# Fitting an antibody to the helices and loops of YdaS

How does an antibody grip a surface that mixes greasy side chains, exposed backbone and charges of both signs? That is the problem posed by this site on YdaS, a Cro-superfamily DNA-binding transcriptional regulator from Sphingomonadaceae. Nonpolar patches need cover, while any polar group that loses its water needs a new partner.

Target sequence: MNQKSPMVVTAPRIAEALGSQSALARLCGVSQQSVSKWVLRNKELPAEHVLAVEHATGISRHDLRPDIYPREASAAAGDDRIEGVRP

Starting antibody Fv: VH: QVQLVQSGAEVKETGESLNISCKVSGNSITVYFISWVRQMPGNGLEWMGRIQPINSYKNYRPSFQGHVTISADKSTSTAYLQWRSLKASDTAMYYCARDIFIFADGGGFFRLFSIWGQGTMVTVSS VL: EIVMTQSPLTLPVTPGAPASISCRSSQSLLDSDGLNLLDWYLQKPGQSPQLLIYLASNRASGVPDRFSGSGSGTDFTLKISRVEAEDVGVYYCMQSYNLDDFGQGTRLEIK

Backbone model:
């Protein structure tokens, strides 16, 4: 299976970094019940909250939502060259 | 040191539009909310909604959803409360307030302080 | 929407006497971490509101220690051990568990 899931920081780890689900809910301005659902379903952080969470936790936007904030393609040459094949 | 400075009093007529502002000065904190609170003459405080300027995420009390618009401009550190069409019942004092999120050593979260603007009186005559 | 009910609505107090204000919520404000998401505000005559107590029992910066908050779940109390003339105003509890809701206010009056 694809290894990309372990690279993305999802709601359970964000709540842990903030100390609680309540802290995450308060930071984002959402209900505790919303955060509970995110954690139970191992969801990625909703896009509208990425910048606030990055600022509060130091967890990079690129680790929270790489689909919205992709890293620069700096490894095109020397890093596991992307030779027409994607995992 | 941090101050919330609101725009001046307004005297308007029913049906007119209005935009009142709340500028955050002296602020070094990037993640915070600005809430709008209404106080009708002779009445208590009523939370209307809030916005998080860093991401423009906002919440409304359901009774205000669709009646007012809350917005913010990050570049000027200013939040806005807007009406497309004022009603006589919009006559009230309007406050903005800032909540700052603090992460404590050893876990837990709390607000260090809440700072309020001076209020904007809005009078709407029919 | 959480209904916040304060009592009394008007509280006349002799200077130097203690005061106690009750706030009751229609549902528990206790979060999953054991924190009570209930704040107290004071609005002095002609002034903007100011934060007094956050998370049920923590005094805000600059608030005198004669103010204390207690309670949990649905029942909360603000106490002033010795009322001073500068304490006159309207006291509001506010829940922050789901959005925000204020109580109707308690007007503290001297005498």

Every structure here, and every verdict on binding, comes from computation rather than experiment. Numbering is sequential along each chain. Antibody residues carry VH or VL, and all others belong to the target. Each mutant is built from the current lead and compared with it.

## The heavy and light chain edges

Problem: VH Asn55 rests against the target's Glu48 and hydrogen-bonds to its backbone, while VL Asp33 bonds to Ser20. What happens with VH N55E and VL D33S?

Solution: The mutant ranks far worse, with no reliable placement on the target. Glutamate may be too long for this spot, or serine a poor substitute for a carboxylate.

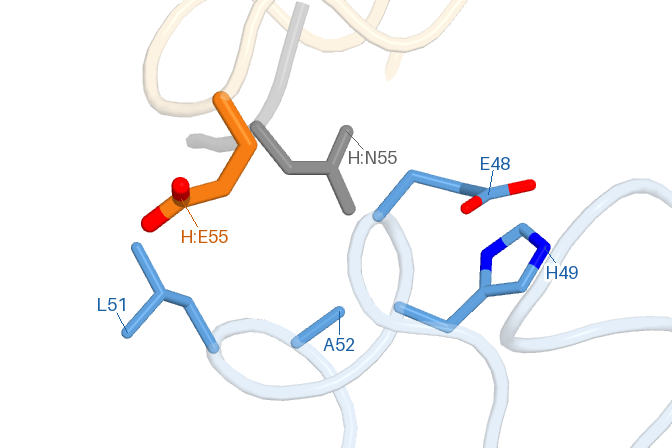
VH N55E overlaid on the lead's pose near target Glu48 and His49, with old side chains gray, new ones orange and target residues blue. The close-ups each come from a single predicted structure, whose polar contacts are dashed; a bond that most other predictions lack is treated as absent in the text.

Problem: VH Ala104 has no steady contact, and VL Ser32 grazes the target's Ser22 and Gln32. How do VH A104K and VL S32D fare?

Solution: This mutant is expected to be a stronger binder and becomes the current lead. The lysine finds no lasting partner, the aspartate adds a faint touch on Gln21, and VH Thr30 leaves His55. Aspartate may suit these polar neighbours, but the contacts do little to explain the gain.

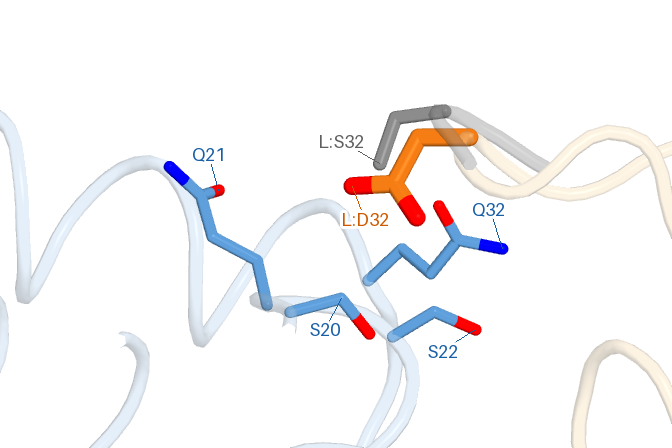
VL S32D beside target Gln21, Ser22 and Gln32.

Problem: VH Gly106 brushes the target's Gly19, and VL Asp33 bonds to Ser20. What do VH G106F and VL D33F do?

Solution: They are predicted to be very damaging, leaving the binding geometry uncertain. Phenylalanine cannot replace the hydrogen bond, and a ring in place of glycine may strain the loop.

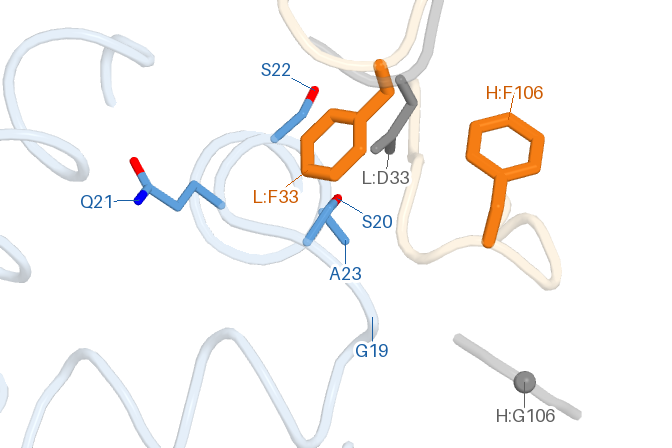
VL D33F and VH G106F overlaid on the lead's pose near target Gly19 and Ser20.

## CDR-H2 and CDR-H3

Problem: VH Tyr57 lies against the target's Val30, Glu48 and His49, and VH Gly106 skims Gly19. What follows from VH Y57L and G106A?

Solution: A much weaker binder is expected. Leucine only grazes Cys28, Gly29 and His49, alanine skims Leu18 and Gly19, and VH Ile54 loses His55. A branched side chain probably covers less than the flat ring.

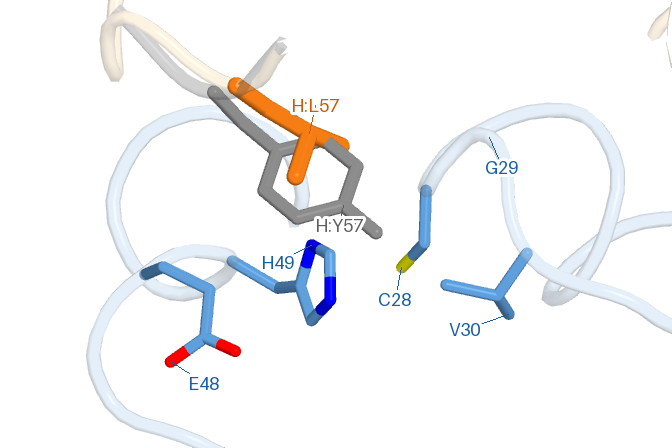
VH Y57L among target Gly29, Val30, Glu48 and His49.

Problem: VH Gly107 lightly touches the target's Leu18, and VH Phe109 brushes Ala23, Arg26 and Leu27. How do VH G107Y and F109W compare?

Solution: They are predicted to be tolerated, and the lead stays. Tyrosine finds no steady partner, while tryptophan presses on Leu18 and bonds to Arg26 through its backbone. VH Thr30 regains His55, but VH Ile54 loses it and VH Gly108 loses a backbone bond to Leu18, so the changes may cancel.

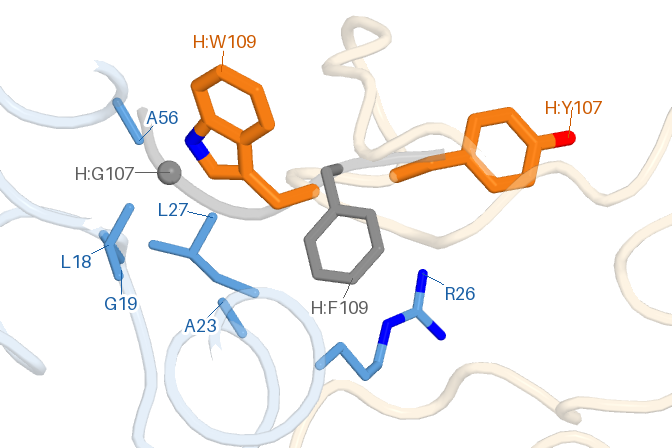
VH F109W and G107Y near target Leu18, Arg26 and Leu27.

Problem: VH Tyr57 covers the target's Val30, Glu48 and His49, while VH Gly106 sits near Gly19. What about VH Y57G and G106R?

Solution: The pair ranks far worse and yields no trustworthy complex. One substitution deletes a packing surface, and the other adds bulk where the loop may need flexibility.

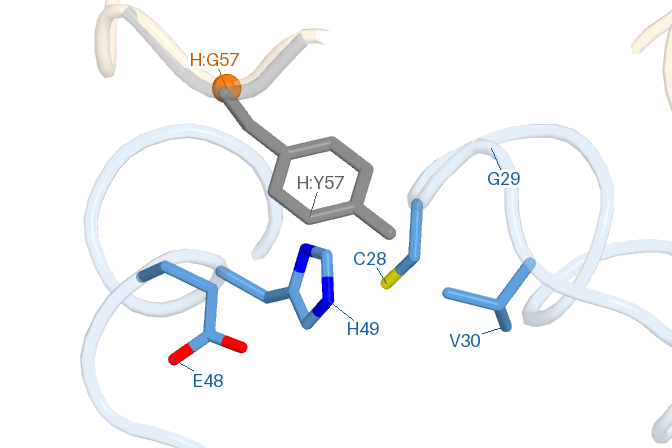
VH Y57G overlaid on the lead's pose near target Val30, Glu48 and His49.

Problem: VH Ile54 contacts the target's Leu51, Ala52 and His55, next to VH Tyr57 on Val30, Glu48 and His49. What is the effect of VH I54S and Y57D?

Solution: Predicted binding is much weaker, and the placement is unresolved. Small polar groups probably leave both patches uncovered, and aspartate may repel Glu48.

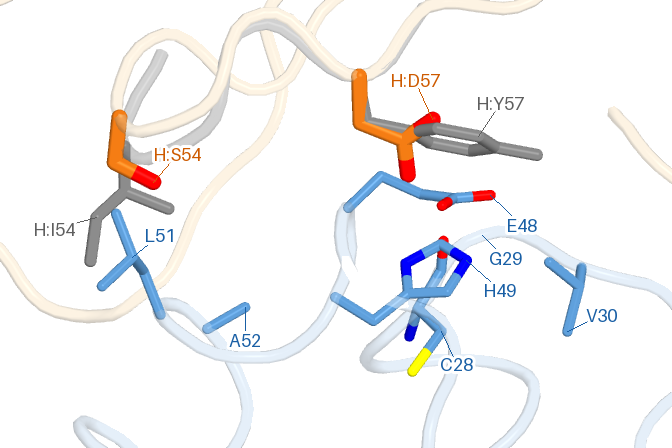
VH Y57D and I54S overlaid on the lead's pose near target Glu48, Leu51 and Ala52.

Problem: VH Tyr57 spans the target's Val30, Glu48 and His49, whereas VH Phe103 has no steady contact. How do VH Y57H and F103L fare?

Solution: This mutant ranks far worse despite new contacts. Histidine bonds to the backbone of Cys28 and Gly29 and leans on Gly29 and His49, while leucine reaches Leu18. However, VH Phe33 and VH Arg50 both lose Gly29, and VH Ile54 loses His55. The smaller ring may disrupt its neighbours' grip.

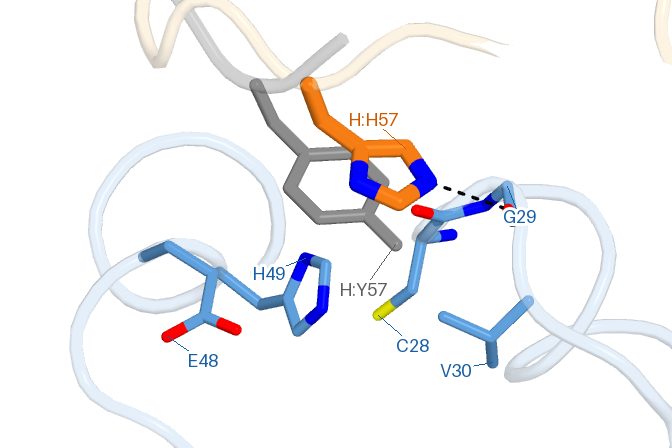
VH Y57H beside target Cys28, Gly29 and His49.

Problem: VH Phe109 grazes the target's Ala23, Arg26 and Leu27, and VH Arg111 sits near the like-charged Arg26. What do VH F109Y and R111W change?

Solution: The ranking is about the same, so neither is kept. Tyrosine skims Leu18, and tryptophan makes no lasting contact. Removing the apparent repulsion brings no net gain in this pairing.

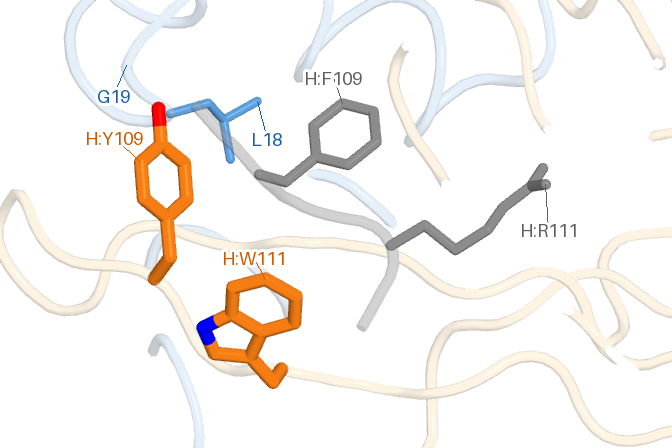
VH F109Y and R111W near target Leu18 and Gly19, with the old binder overlaid on the new pose.

## The light chain near target Gln32

Problem: VL Asp32 brushes the target's Gln21, Ser22 and Gln32, and VL Tyr97 rests on that same Gln32. What happens with VL D32T and Y97N?

Solution: A weaker binder is expected. Threonine gains a hydrogen bond to Ser22, but asparagine holds no steady contact and VH Arg50 loses its bond to Gly29. One new bond apparently cannot repay those losses.

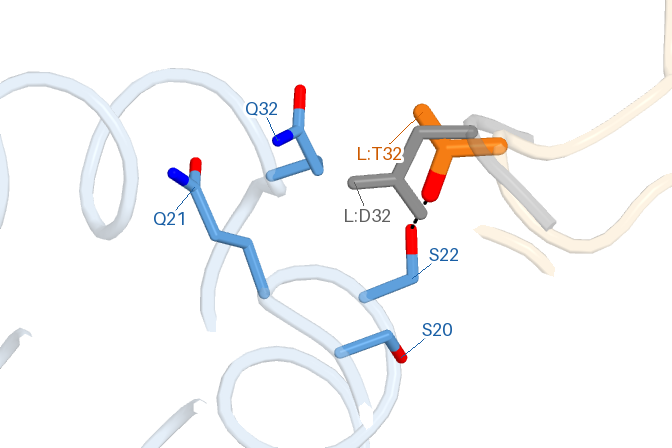
VL D32T beside target Ser22 and Gln32.

## Across the central patch

Problem: VH Tyr57 sits on the target's Val30, Glu48 and His49, and VH Phe109 skims Ala23, Arg26 and Leu27. How do VH Y57L and F109M perform?

Solution: Together they are predicted to be very damaging. Leucine merely brushes Cys28, Glu48 and His49, and methionine grazes Leu18 and Ala23. Y57L has now fared badly with two different partners, which casts suspicion on losing the tyrosine.

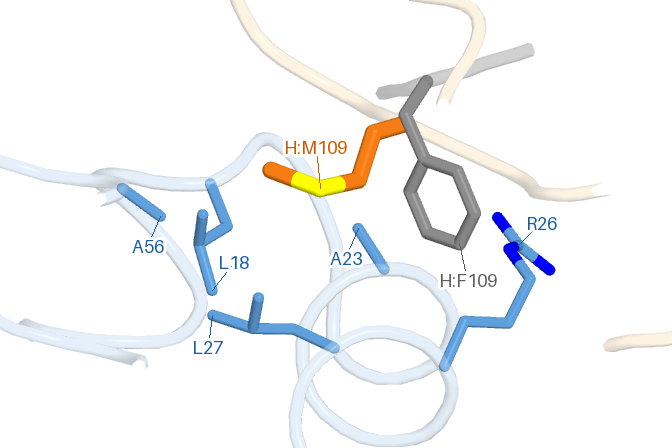
VH F109M near target Leu18, Ala23 and Leu27.

Problem: Starting from those same two rings and their contacts, what do VH Y57D and F109Y do?

Solution: The mutant ranks far worse, without a dependable docking geometry. F109Y was tolerated alongside R111W, so the aspartate is the likelier cause.

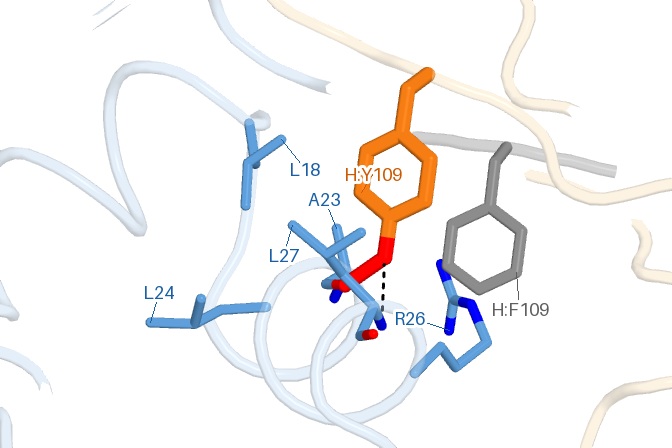
VH F109Y near target Leu18, Arg26 and Leu27.

Problem: VH Phe101 lightly touches the target's Leu27, and VL Leu37 grazes Arg26. What follows from VH F101H and VL L37R?

Solution: Binding is predicted to weaken. Histidine settles against Leu27 and VH Thr30 regains His55, but the new arginine sits near Arg26 and probably repels it. VH Arg50 and VH Gly108 lose their bonds to the target backbone, and VH Ile54 leaves His55.

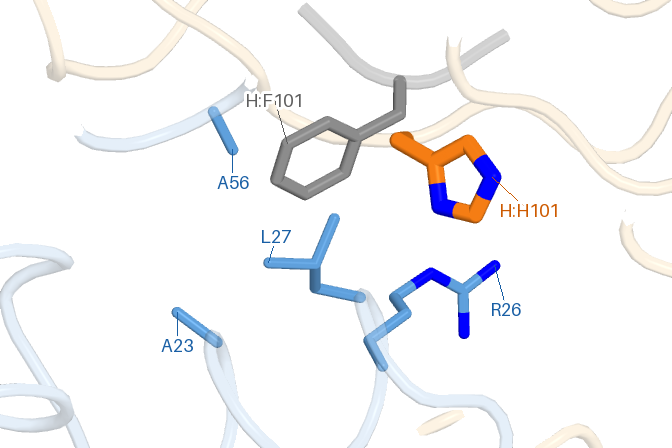
VH F101H near target Arg26 and Leu27.

## Around the helix carrying target Leu51

Problem: VH Ile54 covers the target's Leu51, Ala52 and His55, and VL Asp31 lies against Ser22. What about VH I54R and VL D31V?

Solution: The result ranks far worse, and no convincing complex emerges. Both plausibly mismatch their surroundings, putting charge on a largely nonpolar patch and hydrocarbon beside a hydroxyl.

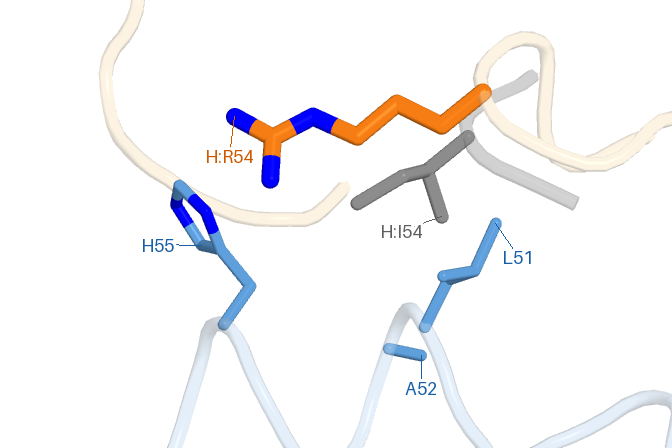
VH I54R overlaid on the lead's pose near target Leu51, Ala52 and His55.

Problem: VH Val31 contacts the target's Leu27, Ala52 and His55, while VH Phe33 covers Cys28 and Gly29. How do VH V31G and F33T fare?

Solution: A much weaker binder is expected, with its position in doubt. Shrinking both side chains probably hollows out the centre of the interface.

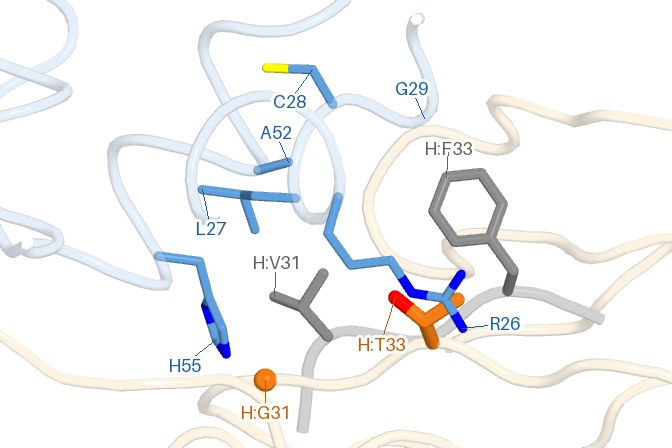
VH F33T and V31G near target Leu27, Gly29 and Ala52.

Problem: VH Ile54 rests on the target's Leu51, Ala52 and His55, and VH Gly107 brushes Leu18. What is the effect of VH I54A and G107M?

Solution: They are predicted to be very damaging, and the modelled pose is unreliable. Position 107 accepted tyrosine in another pairing, so alanine's short reach is the likelier problem.

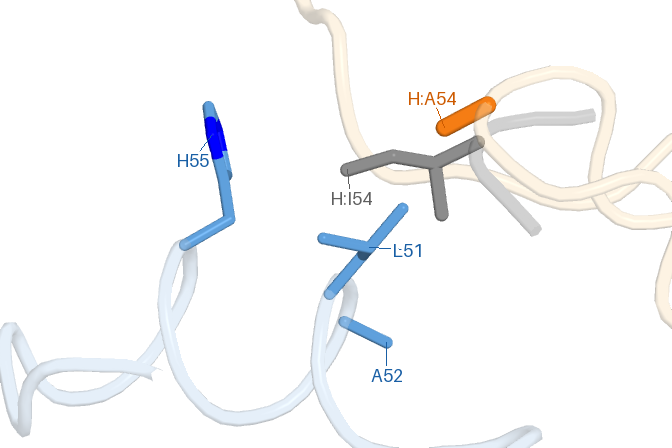
VH I54A overlaid on the lead's pose near target Leu51, Ala52 and His55.

Problem: VH Asn55 leans on the target's Glu48 and bonds to its backbone, while VH Phe103 has no steady partner. What do VH N55D and F103L do?

Solution: The mutant ranks better and becomes the current lead. Aspartate nestles against Glu48, His49 and Leu51 and hydrogen-bonds to the backbone of Leu51 and Ala52, while leucine makes no lasting contact. VH Thr30 regains His55 as VH Ile54 leaves it, and VH Gly108 loses its bond to Leu18. The short carboxylate may cap exposed amides at the start of the helix, which the longer glutamate might overshoot, though neither was tested alone.

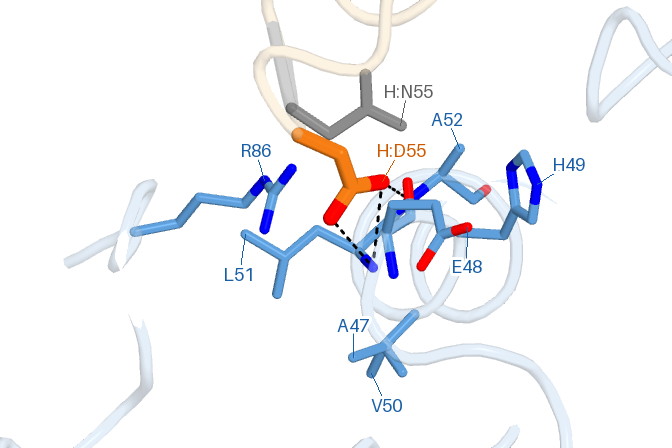
VH N55D beside target Glu48, His49, Leu51 and Ala52.

## What YdaS asks of a binder

The best design carries VH N55D, F103L and A104K with VL S32D. It ranks far better than the start, and its predicted interface is moderately confident.

Final sequence: VH: QVQLVQSGAEVKETGESLNISCKVSGNSITVYFISWVRQMPGNGLEWMGRIQPIDSYKNYRPSFQGHVTISADKSTSTAYLQWRSLKASDTAMYYCARDIFILKDGGGFFRLFSIWGQGTMVTVSS VL: EIVMTQSPLTLPVTPGAPASISCRSSQSLLDDDGLNLLDWYLQKPGQSPQLLIYLASNRASGVPDRFSGSGSGTDFTLKISRVEAEDVGVYYCMQSYNLDDFGQGTRLEIK

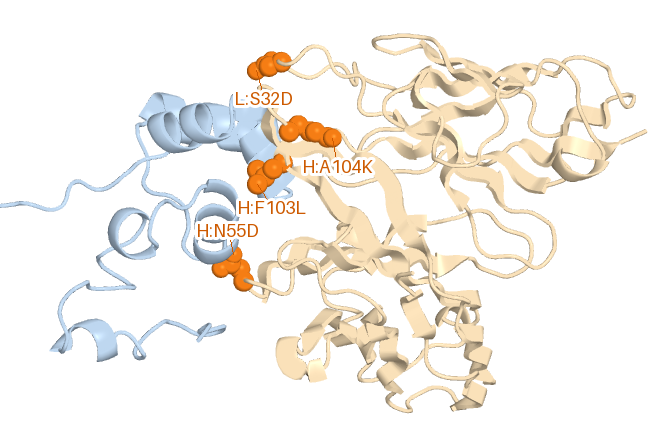
The final complex, with the target pale blue, the binder pale orange and side chains that differ from the start as orange spheres.

The predictions favor a well-packed heavy chain: VH Tyr57 over the target's Val30, Glu48 and His49, VH Ile54 on Leu51 and Ala52, VH Val31 on Ala52 and His55, and VH Phe33 on Cys28 and Gly29. Every mutant replacing one of these ranks far worse, although each carries two substitutions. VH position 109 is more forgiving and accepts other aromatic rings.

Around that core, the models favor partners for exposed target backbone: VH Asp55 at Leu51 and Ala52, VH Gln52 at Leu27, and VH Arg50 and VH Asn59 at Gly29. The light chain suits an acidic CDR-L1. In the final model, VL Asp31 and VL Asp33 form salt bridges with Arg26 and bond to Ser22 and Ser20 respectively, while VL Asp32 and VL Tyr97 both bond to the target's Gln32.

The predictions argue against shrinking the core side chains, adding positive charge beside Arg26, or making the light chain aspartates nonpolar. Replacing VH Gly106 also looks risky, as does gaining a hydrogen bond at the cost of the contacts around the target's Gly29.